# Substitutions in a minibinder against a CopG-like protein

Target sequence: MRNYFKMPESEEKVRLTVFVPPWVRTALKQKLAPTTISQSQFVANLLESVLLEEGYGPQEKKYTSLVELVEFNYETLLADTTISKQVLDQLIKGKRPDTVTALRIALALDMQESDIKNLTENQERKEDVKNSV

Starting binder sequence: DMRDRLRRLFRRFRRRLRRAGRSGIKKVIKDFAFSALDLYEEYKDDPDNEEIIEETLEIVRELIRIRRSL

Modelled complex:
């Protein structure tokens, strides 16, 4: 039986070929000479950092609300955190998480606290539009 | 007391970091952060520990930020 829930052992690497001005290569060589970091690893880390910062990362699931996030990750949150089933069920009903719960969700899902807060705020904005007078 | 318990958590954390490979660092940070949040929640209403309670929460926030950059 295969374990489909096992994390990949390591990222598969593919070749990316770039041409740079000679001064760039010389500078990179000088920068890394006192370190154990290869030129390839340095360039890969830099590109990954920039792409993640700009939002092109592998986070393919973009949640529109905290309810959706908790529903989708219900079993992970229940298994990997000390958040009680009762609290998770309340979040699914649209209750706002307290600070500790928000931090526990962020930790479990490799997200930031601000990501959880933004999802909570988006959910409240949708409710405000529906209930506007 | 809370300070002693937090100090013991830090000792375990440092020990696990020393033993962790690059791929294990995120898990070690996550485990420590969860334990620190549990400790925070246990003591959050204790006025004798107000300062260390707040420090504990800020430590967890910093660890979440650092973990992303690893």
């Amino acid at each position: 039986m295969r374990n489909y829930f096992k994390m990949p052992e390591s990222e598969e690497k593919v070749r990316l070929t770039v041409f740079v001005p000679p001064w760039v290569r010389t500078a990179l060589k000088q920068k890394l000479a006192p370190t154990t970091i290869s030129q390839s690893q340095f360039v890969a880390n830099l590109l990954e950092s920039v792409l993640l910062e700009e939002g092109y990362g592998p986070q393919e699931k973009k949640y529109t609300s905290l309810v959706e996030l908790v529903e989708f990750n219900y079993e992970t949150l229940l298994a990997d955190t000390t958040i009680s089933k009762q609290v998770l069920d309340q979040l699914i009903k649209g209750k706002r998480p307290d600070t500790v719960t928000a931090l526990r969700i962020a930790l479990a899902l490799d997200m930031q606290e601000s990501d959880i807060k933004n999802l909570t705020e988006n959910q409240e904005r949708k409710e405000d539009v529906k209930n506007s007078v | 007391d809370m300070r002693d318990r937090l100090r013991r958590l830090f000792r375990r954390f440092r020990r696990r970091l020393r033993r962790a490979g690059r791929s294990g660092i995120k898990k070690v940070i996550k485990d420590f952060a969860f334990s620190a949040l549990d400790l925070y929640e246990e003591y959050k209403d204790d006025p004798d520990n107000e300062e260390i309670i707040e420090e504990t929460l800020e430590i967890v926030r910093e660890l979440i930020r650092i973990r992303r950059s690893l």

The target is a CopG-like ribbon-helix-helix domain-containing protein from Okeania sp. KiyG1. Its site is mostly helical, with a hydrophobic patch of Val100, Leu103 and Leu107. Around the patch lie Thr82, Thr99 and Gln112, the positive Arg104 and Lys117, and the negative Asp110 and Glu113. The 70-residue minibinder meets this surface with helices 2 and 3. Throughout, residues numbered up to 70 are the binder's, and higher numbers are the target's.

All structures and outcomes here are computed predictions, not measurements. Each design is made from the best one so far, the incumbent, and compared with it.

## Design 1: Leu57→Tyr

Problem: What happens when a leucine in helix 3 becomes a larger aromatic residue with a hydroxyl group?

Solution: Leu57→Tyr reduces predicted binding. Tyrosine keeps leucine's packing against target Thr99 and Leu103 and adds a hydrogen bond to Glu113. However, binder Arg67 loses its hydrogen bond to the Ala106 backbone and its packing against Leu107, which may outweigh the local gain. The starting design remains the incumbent.

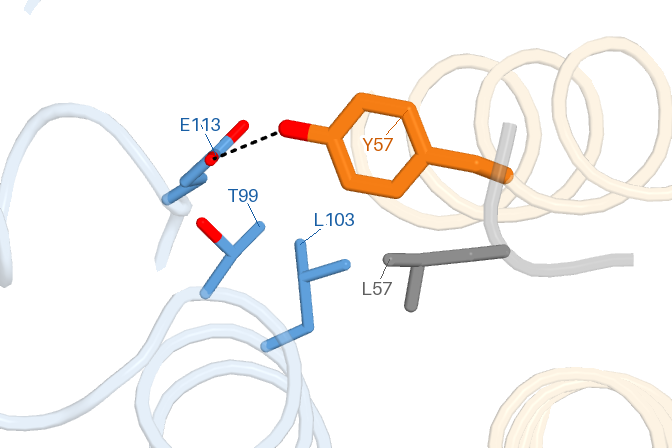
Leu57→Tyr near target Thr99, Leu103 and Glu113, with the old side chain gray, the new one orange and target residues blue. Here and below, any dashes link polar atoms that lie close in one sampled model; the text goes by what most predictions agree on, which may be fewer bonds.

## Design 2: Glu41→Leu

Problem: How does helix 2 fare with a hydrophobic side chain in place of this glutamate?

Solution: Glu41→Leu is disfavored by the calculation and set aside. Glutamate forms a salt bridge with target Arg104, whereas leucine rests against Val100. The nonpolar contact appears to be worth less than the charge pair.

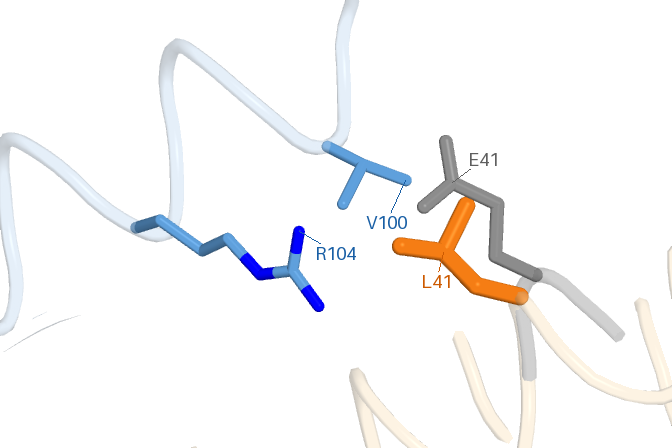
Glu41→Leu beside target Val100 and Arg104.

## Design 3: Asp38→Ile

Problem: What follows when the aspartate one turn earlier becomes isoleucine?

Solution: With Asp38→Ile, the modelled interface deteriorates sharply, so the incumbent stays. Aspartate hydrogen-bonds to target Thr82 and forms a salt bridge with Arg104. Isoleucine can do neither and only grazes them, while binder Arg67 loses its bond to the Ala106 backbone. This polar corner seems to need a polar partner.

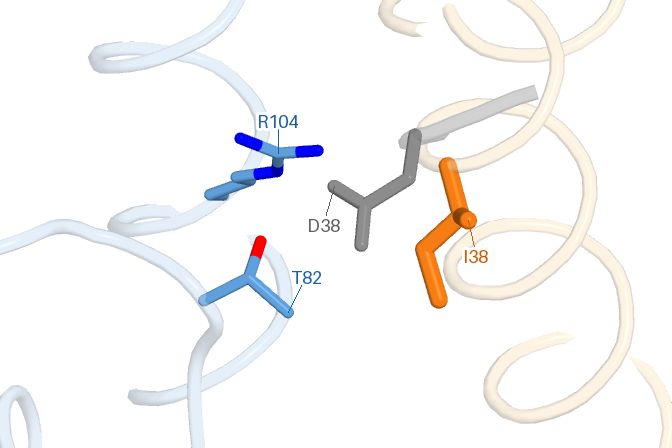
Asp38→Ile with target Thr82 and Arg104.

## Design 4: Phe34→Tyr

Problem: Does a hydroxyl on this helix 2 ring make a difference?

Solution: Phe34→Tyr is predicted to be harmful and is dropped. Phenylalanine lies against target Thr81, Arg104, Leu107 and Ala108, but tyrosine retains only Arg104 and Leu107. Binder Asp38 also loses its hydrogen bond to Thr82, although Glu41 gains contact with Val100. The longer side chain may fit this space less well.

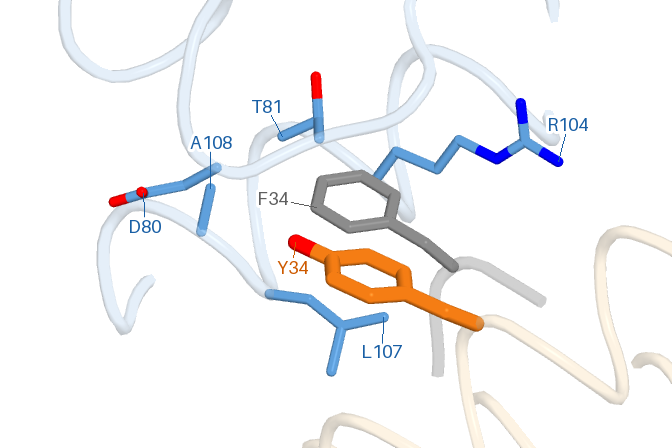
Phe34→Tyr among target Asp80, Thr81, Arg104, Leu107 and Ala108.

## Design 5: Ile64→Leu

Problem: How much does side-chain branching matter here in helix 3?

Solution: Ile64→Leu leaves predicted binding essentially unchanged. Leucine keeps the contact with target Leu107 and the backbone hydrogen bond to Gln112, but gives up packing against Leu103 and Gln112. That packing seems dispensable. With no clear gain, the incumbent keeps isoleucine.

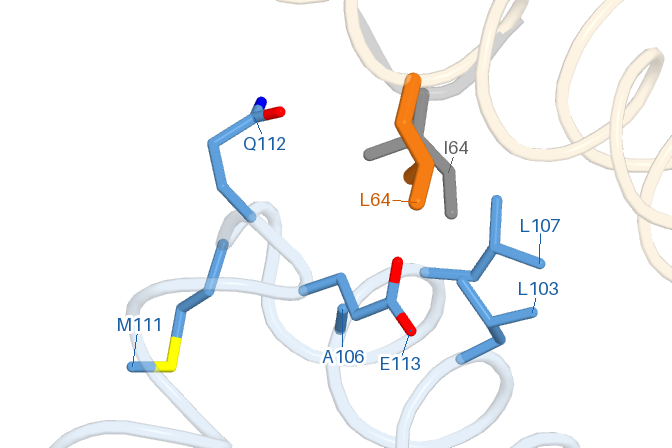
Ile64→Leu with target residues including Leu103, Leu107 and Gln112.

## Design 6: Leu37→Trp + Glu41→Phe

Problem: What do aromatic rings on successive turns of helix 2 do?

Solution: Leu37→Trp + Glu41→Phe greatly reduces predicted binding and is discarded. In the incumbent, Leu37 sits against target Leu103 and Arg104, and Glu41 pairs with the charge of Arg104. The variant cannot be placed reliably on the target, so its contacts are unknown. Crowding and the missing acid are plausible causes, but their shares cannot be separated.

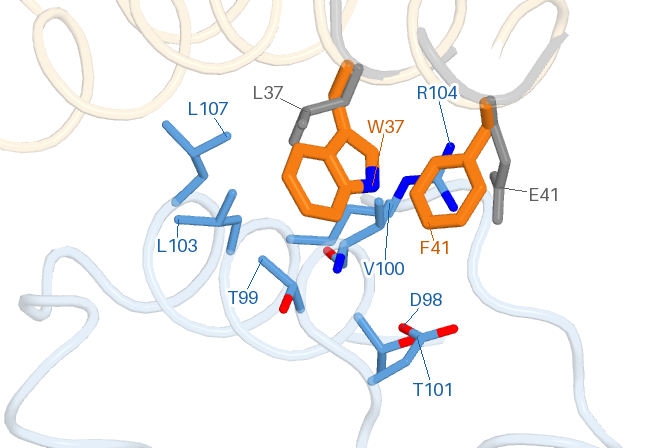
Leu37→Trp + Glu41→Phe, laid onto the earlier design's pose, near target Val100, Leu103, Arg104 and Leu107.

## Design 7: Phe34→Asn + Arg68→Ile

Problem: What if a helix 2 ring becomes a small amide while an arginine near the end of helix 3 becomes hydrophobic?

Solution: Phe34→Asn + Arg68→Ile improves predicted binding, and this design becomes the incumbent. Asn34 replaces the ring's packing with a hydrogen bond to target Arg104. Ile68 lies against Asp110, Met111 and Gln112, where arginine reached only Gln112.

Elsewhere, binder Lys26 gains a salt bridge with Asp110 and Glu41 meets Val100. Asp38 loses its hydrogen bond to Thr82, and Ile64 loses both its packing and its backbone bond with Gln112. Neither substitution is tested alone, so the credit belongs to the pair.

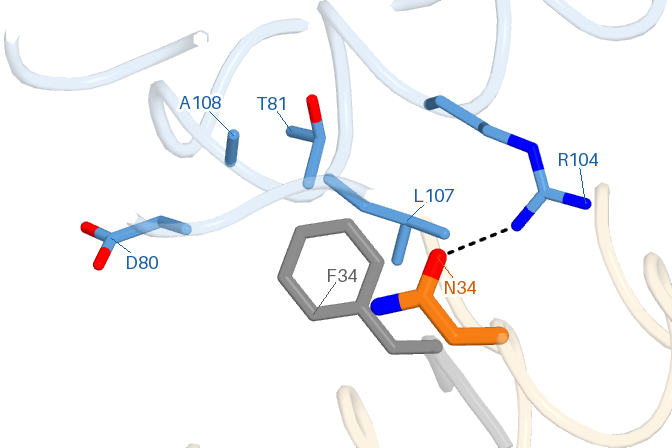
Phe34→Asn among target Asp80, Thr81, Arg104, Leu107 and Ala108.

## Design 8: Thr56→Val

Problem: What comes of exchanging a hydroxyl for a methyl group in helix 3?

Solution: Thr56→Val is predicted to be harmless, but offers no advantage and is not kept. Neither side chain makes lasting contact with the target, which probably explains the tie.

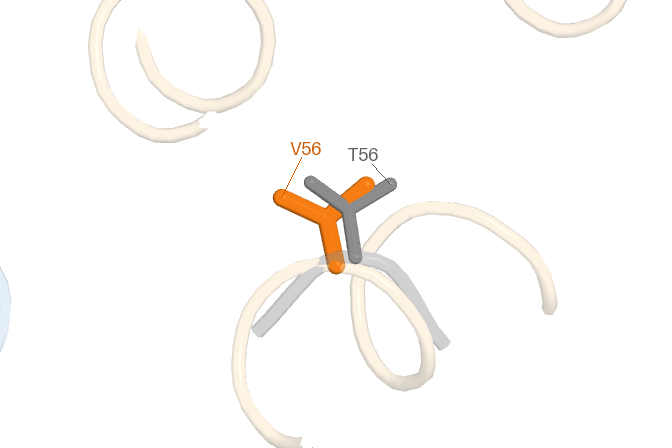
Thr56→Val, with no target residue close enough to draw.

## Design 9: Ala33→Gly

Problem: Does a single methyl group on helix 2 matter?

Solution: The modelled interface deteriorates with Ala33→Gly, so alanine stays. Its methyl rests on target Leu107, which glycine scarcely reaches. New packing of binder Ile64 against Gln112 and Arg67 against Asp110 does not compensate. In this incumbent, the small hydrophobic contact or alanine's greater helix preference may be useful.

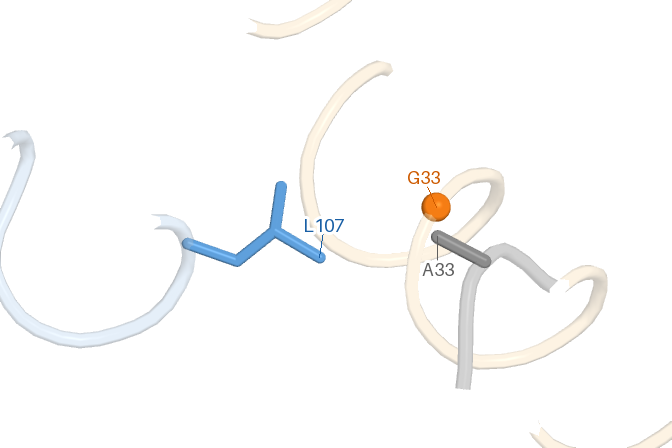
Ala33→Gly beside target Leu107.

## Design 10: Arg67→Val

Problem: What happens when a long, charged residue in helix 3 becomes short and nonpolar?

Solution: Arg67→Val is favored by the calculation and joins Asn34 and Ile68 in the new incumbent. Arginine hydrogen-bonds to the backbone of target Leu107 and forms a salt bridge with Asp110, while valine hardly meets either. Binder Lys30, on helix 2, now takes over both interactions and also packs against Leu107. The benefit may come from making room for a better-placed positive side chain.

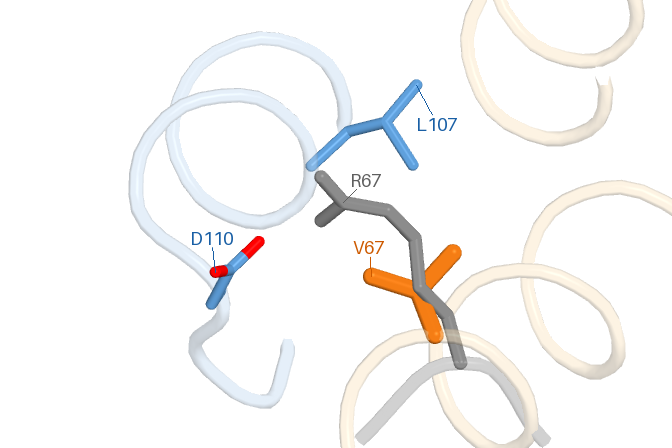
Arg67→Val with target Leu107 and Asp110.

## Design 11: Asp38→Tyr

Problem: How does a polar aromatic residue compare with the acid at position 38?

Solution: Predicted binding is reduced by Asp38→Tyr, and the incumbent stands. The salt bridge to target Arg104 gives way to a glancing contact. Since isoleucine is also disfavored here, the negative charge is probably what counts.

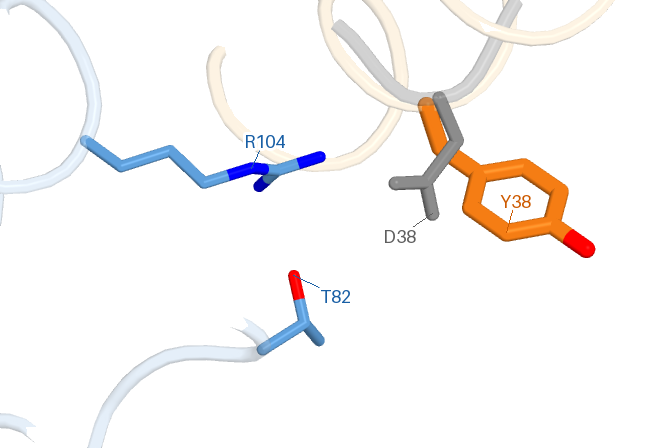
Asp38→Tyr near target Thr82 and Arg104.

## Design 12: Arg14→Ala + Glu58→Asp

Problem: What is the effect of removing a charge from helix 1 and shortening an acid in helix 3?

Solution: Arg14→Ala + Glu58→Asp makes no real difference to predicted binding and is not carried forward. Neither position engages the target steadily, before or after.

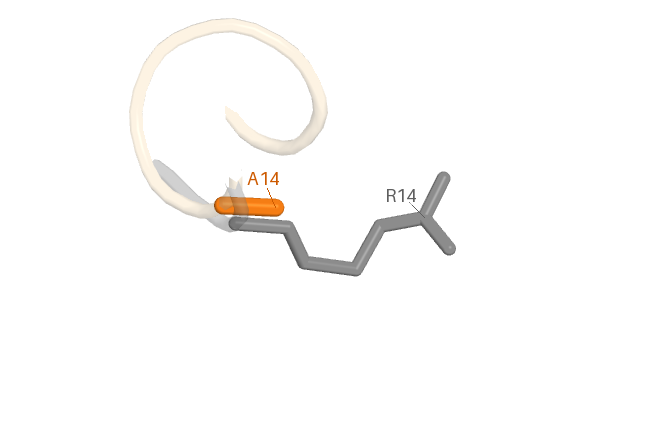
Arg14→Ala, with no target residue within drawing range.

## Design 13: Arg8→Ala + Arg22→Pro

Problem: How does the binder respond to alanine in helix 1 and proline in helix 2?

Solution: The calculation is indifferent to Arg8→Ala + Arg22→Pro, so both arginines stay. Old and new residues alike lack stable target contacts. Binder Arg61 is no longer close to the like charge of target Lys117, but this brings no evident benefit.

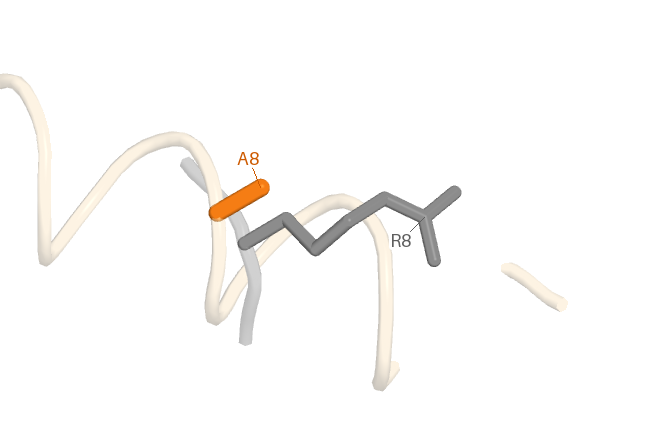
Arg8→Ala, with no target residue near enough to show.

## Design 14: Ala36→Ile

Problem: What does extra hydrophobic bulk do at this helix 2 position?

Solution: With Ala36→Ile, predicted binding is about the same, and the incumbent is retained. Although next in sequence to the interface residue Leu37, neither alanine nor isoleucine holds a target contact. Consecutive residues in a helix point about 100 degrees apart, so neighbors can have very different roles.

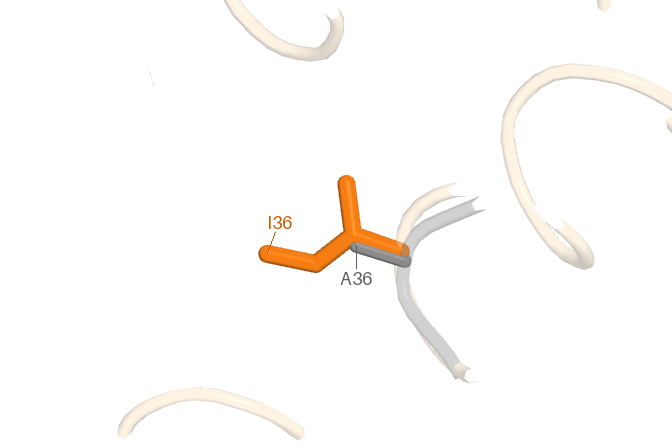
Ala36→Ile, with the target too distant to be drawn.

## Design 15: Lys30→Asp + Ala33→Leu

Problem: What results from reversing a charge and enlarging a nearby side chain on helix 2?

Solution: Lys30→Asp + Ala33→Leu is strongly disfavored by the calculation and rejected. In the incumbent, both residues touch target Leu107, and Lys30 also bonds to its backbone and pairs with Asp110. The variant has no dependable modelled position on the target. Aspartate might repel Asp110 and leucine might crowd Leu107, but neither effect is isolated.

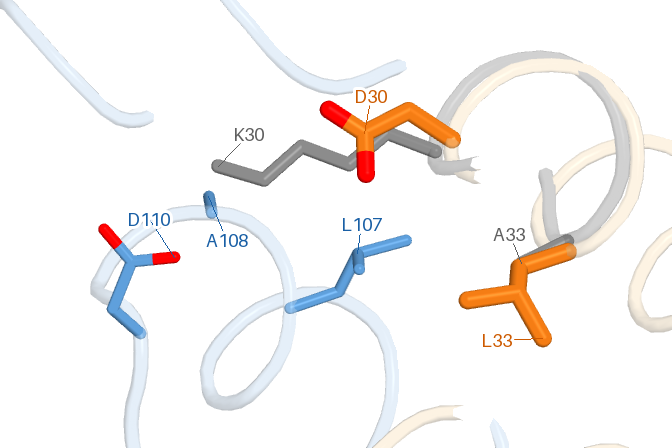
Lys30→Asp + Ala33→Leu with target Leu107, Ala108 and Asp110.

## Design 16: Asn34→Pro + Arg61→Ala

Problem: What if proline enters the middle of helix 2 while a helix 3 arginine becomes alanine?

Solution: Asn34→Pro + Arg61→Ala is predicted to be very harmful, and neither is kept. Proline touches target Leu107 but lacks asparagine's hydrogen bond to Arg104. Alanine loses arginine's salt bridge with Glu113 and merely brushes that residue and Leu103. Binder Leu57 gains packing against Thr99, and Ile64 against Leu103, without making up the difference. Either polar loss could contribute, as could proline's tendency to disrupt helices.

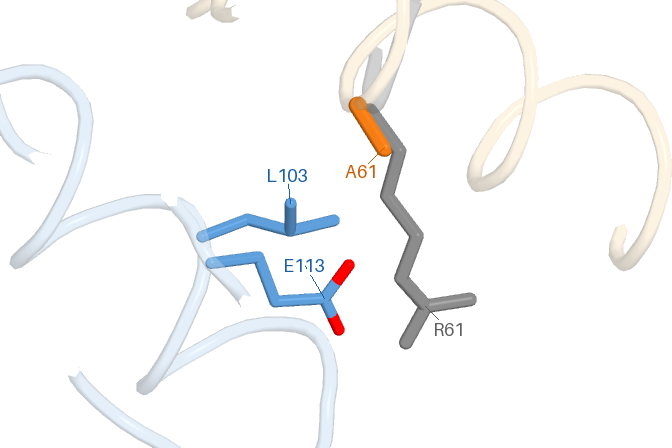
Arg61→Ala near target Leu103 and Glu113, with the old binder laid onto the new pose.

## Design 17: Arg18→Ala

Problem: Does trimming this helix 1 arginine affect the interface?

Solution: Predicted binding holds level with Arg18→Ala, so the incumbent remains. Neither residue has a persistent target contact. As in design 13, binder Arg61 is no longer near target Lys117, again suggesting that this repulsion costs little.

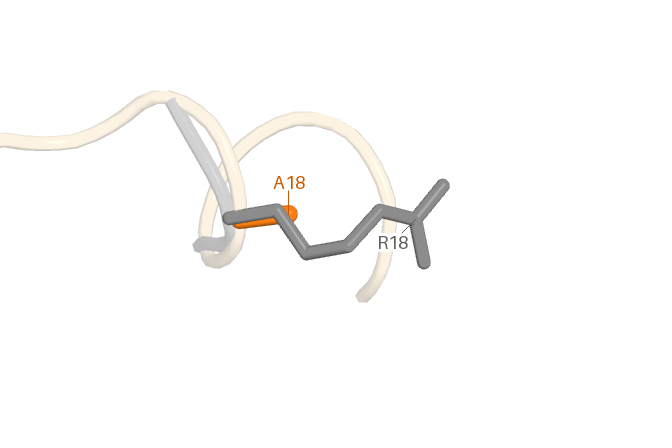
Arg18→Ala, with no target residue close enough to appear.

## Design 18: Arg18→Ala + Ala33→Gly

Problem: How do these two earlier substitutions behave together in the present incumbent?

Solution: Arg18→Ala + Ala33→Gly leaves predicted binding roughly unchanged and is not adopted. Position 18 still has no steady partner, and glycine again loses most of the contact with target Leu107. Binder Val60 also leaves Leu103. In return, Lys30 hydrogen-bonds to the Ala108 backbone, Asp38 bonds to Thr82, and Val67 rests on Asp110.

These gains may offset the loss seen with glycine in design 9. Positions 18 and 67 both differ from that design, so the cost of glycine seems to depend on the surrounding sequence.

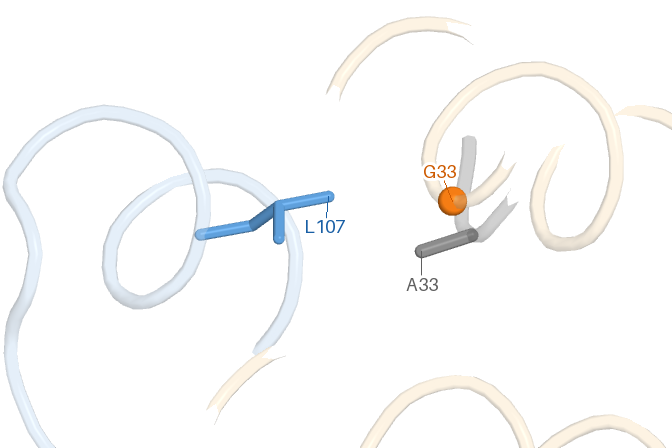
Ala33→Gly next to target Leu107.

## The final design: Phe34→Asn + Arg67→Val + Arg68→Ile

Final binder sequence: DMRDRLRRLFRRFRRRLRRAGRSGIKKVIKDFANSALDLYEEYKDDPDNEEIIEETLEIVRELIRIVISL

The best overall is design 10. Its predicted binding is greatly improved over the start, and its interface is modelled with confidence.

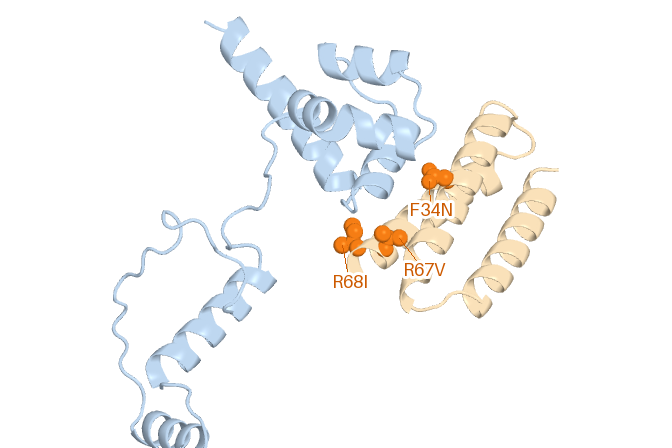
The whole final complex, with the target pale blue, the binder pale orange and the side chains that differ from the start as orange spheres.

## What this target wants from a binder

The predictions favor a hydrophobic center flanked by matched charges. Binder Ala33 and Ile64 cover target Leu107, Leu37 and Val60 meet Leu103, and Leu37, Tyr40 and Glu41 lie against Val100. Leucine serves about as well as isoleucine at 64.

Around target Arg104, the calculation favors acids at 38 and 41, and the best design adds a hydrogen bond from Asn34. Around Asp110, it favors an arrangement with positive Lys26 and Lys30, a short valine at 67 and a nonpolar isoleucine at 68, although Asn34 and Ile68 are supported only as a pair. Arg61 supplies the positive partner for Glu113.

The predictions argue against replacing the acids at 38 and 41 with hydrophobic or aromatic residues, and against tyrosine at 34 or 57. Glycine at 33 is neutral at best. The combinations to avoid are large rings at 37 and 41, an acid at 30 with leucine at 33, and proline at 34 with alanine at 61. The substitutions tried away from the interface leave predicted binding about where it is.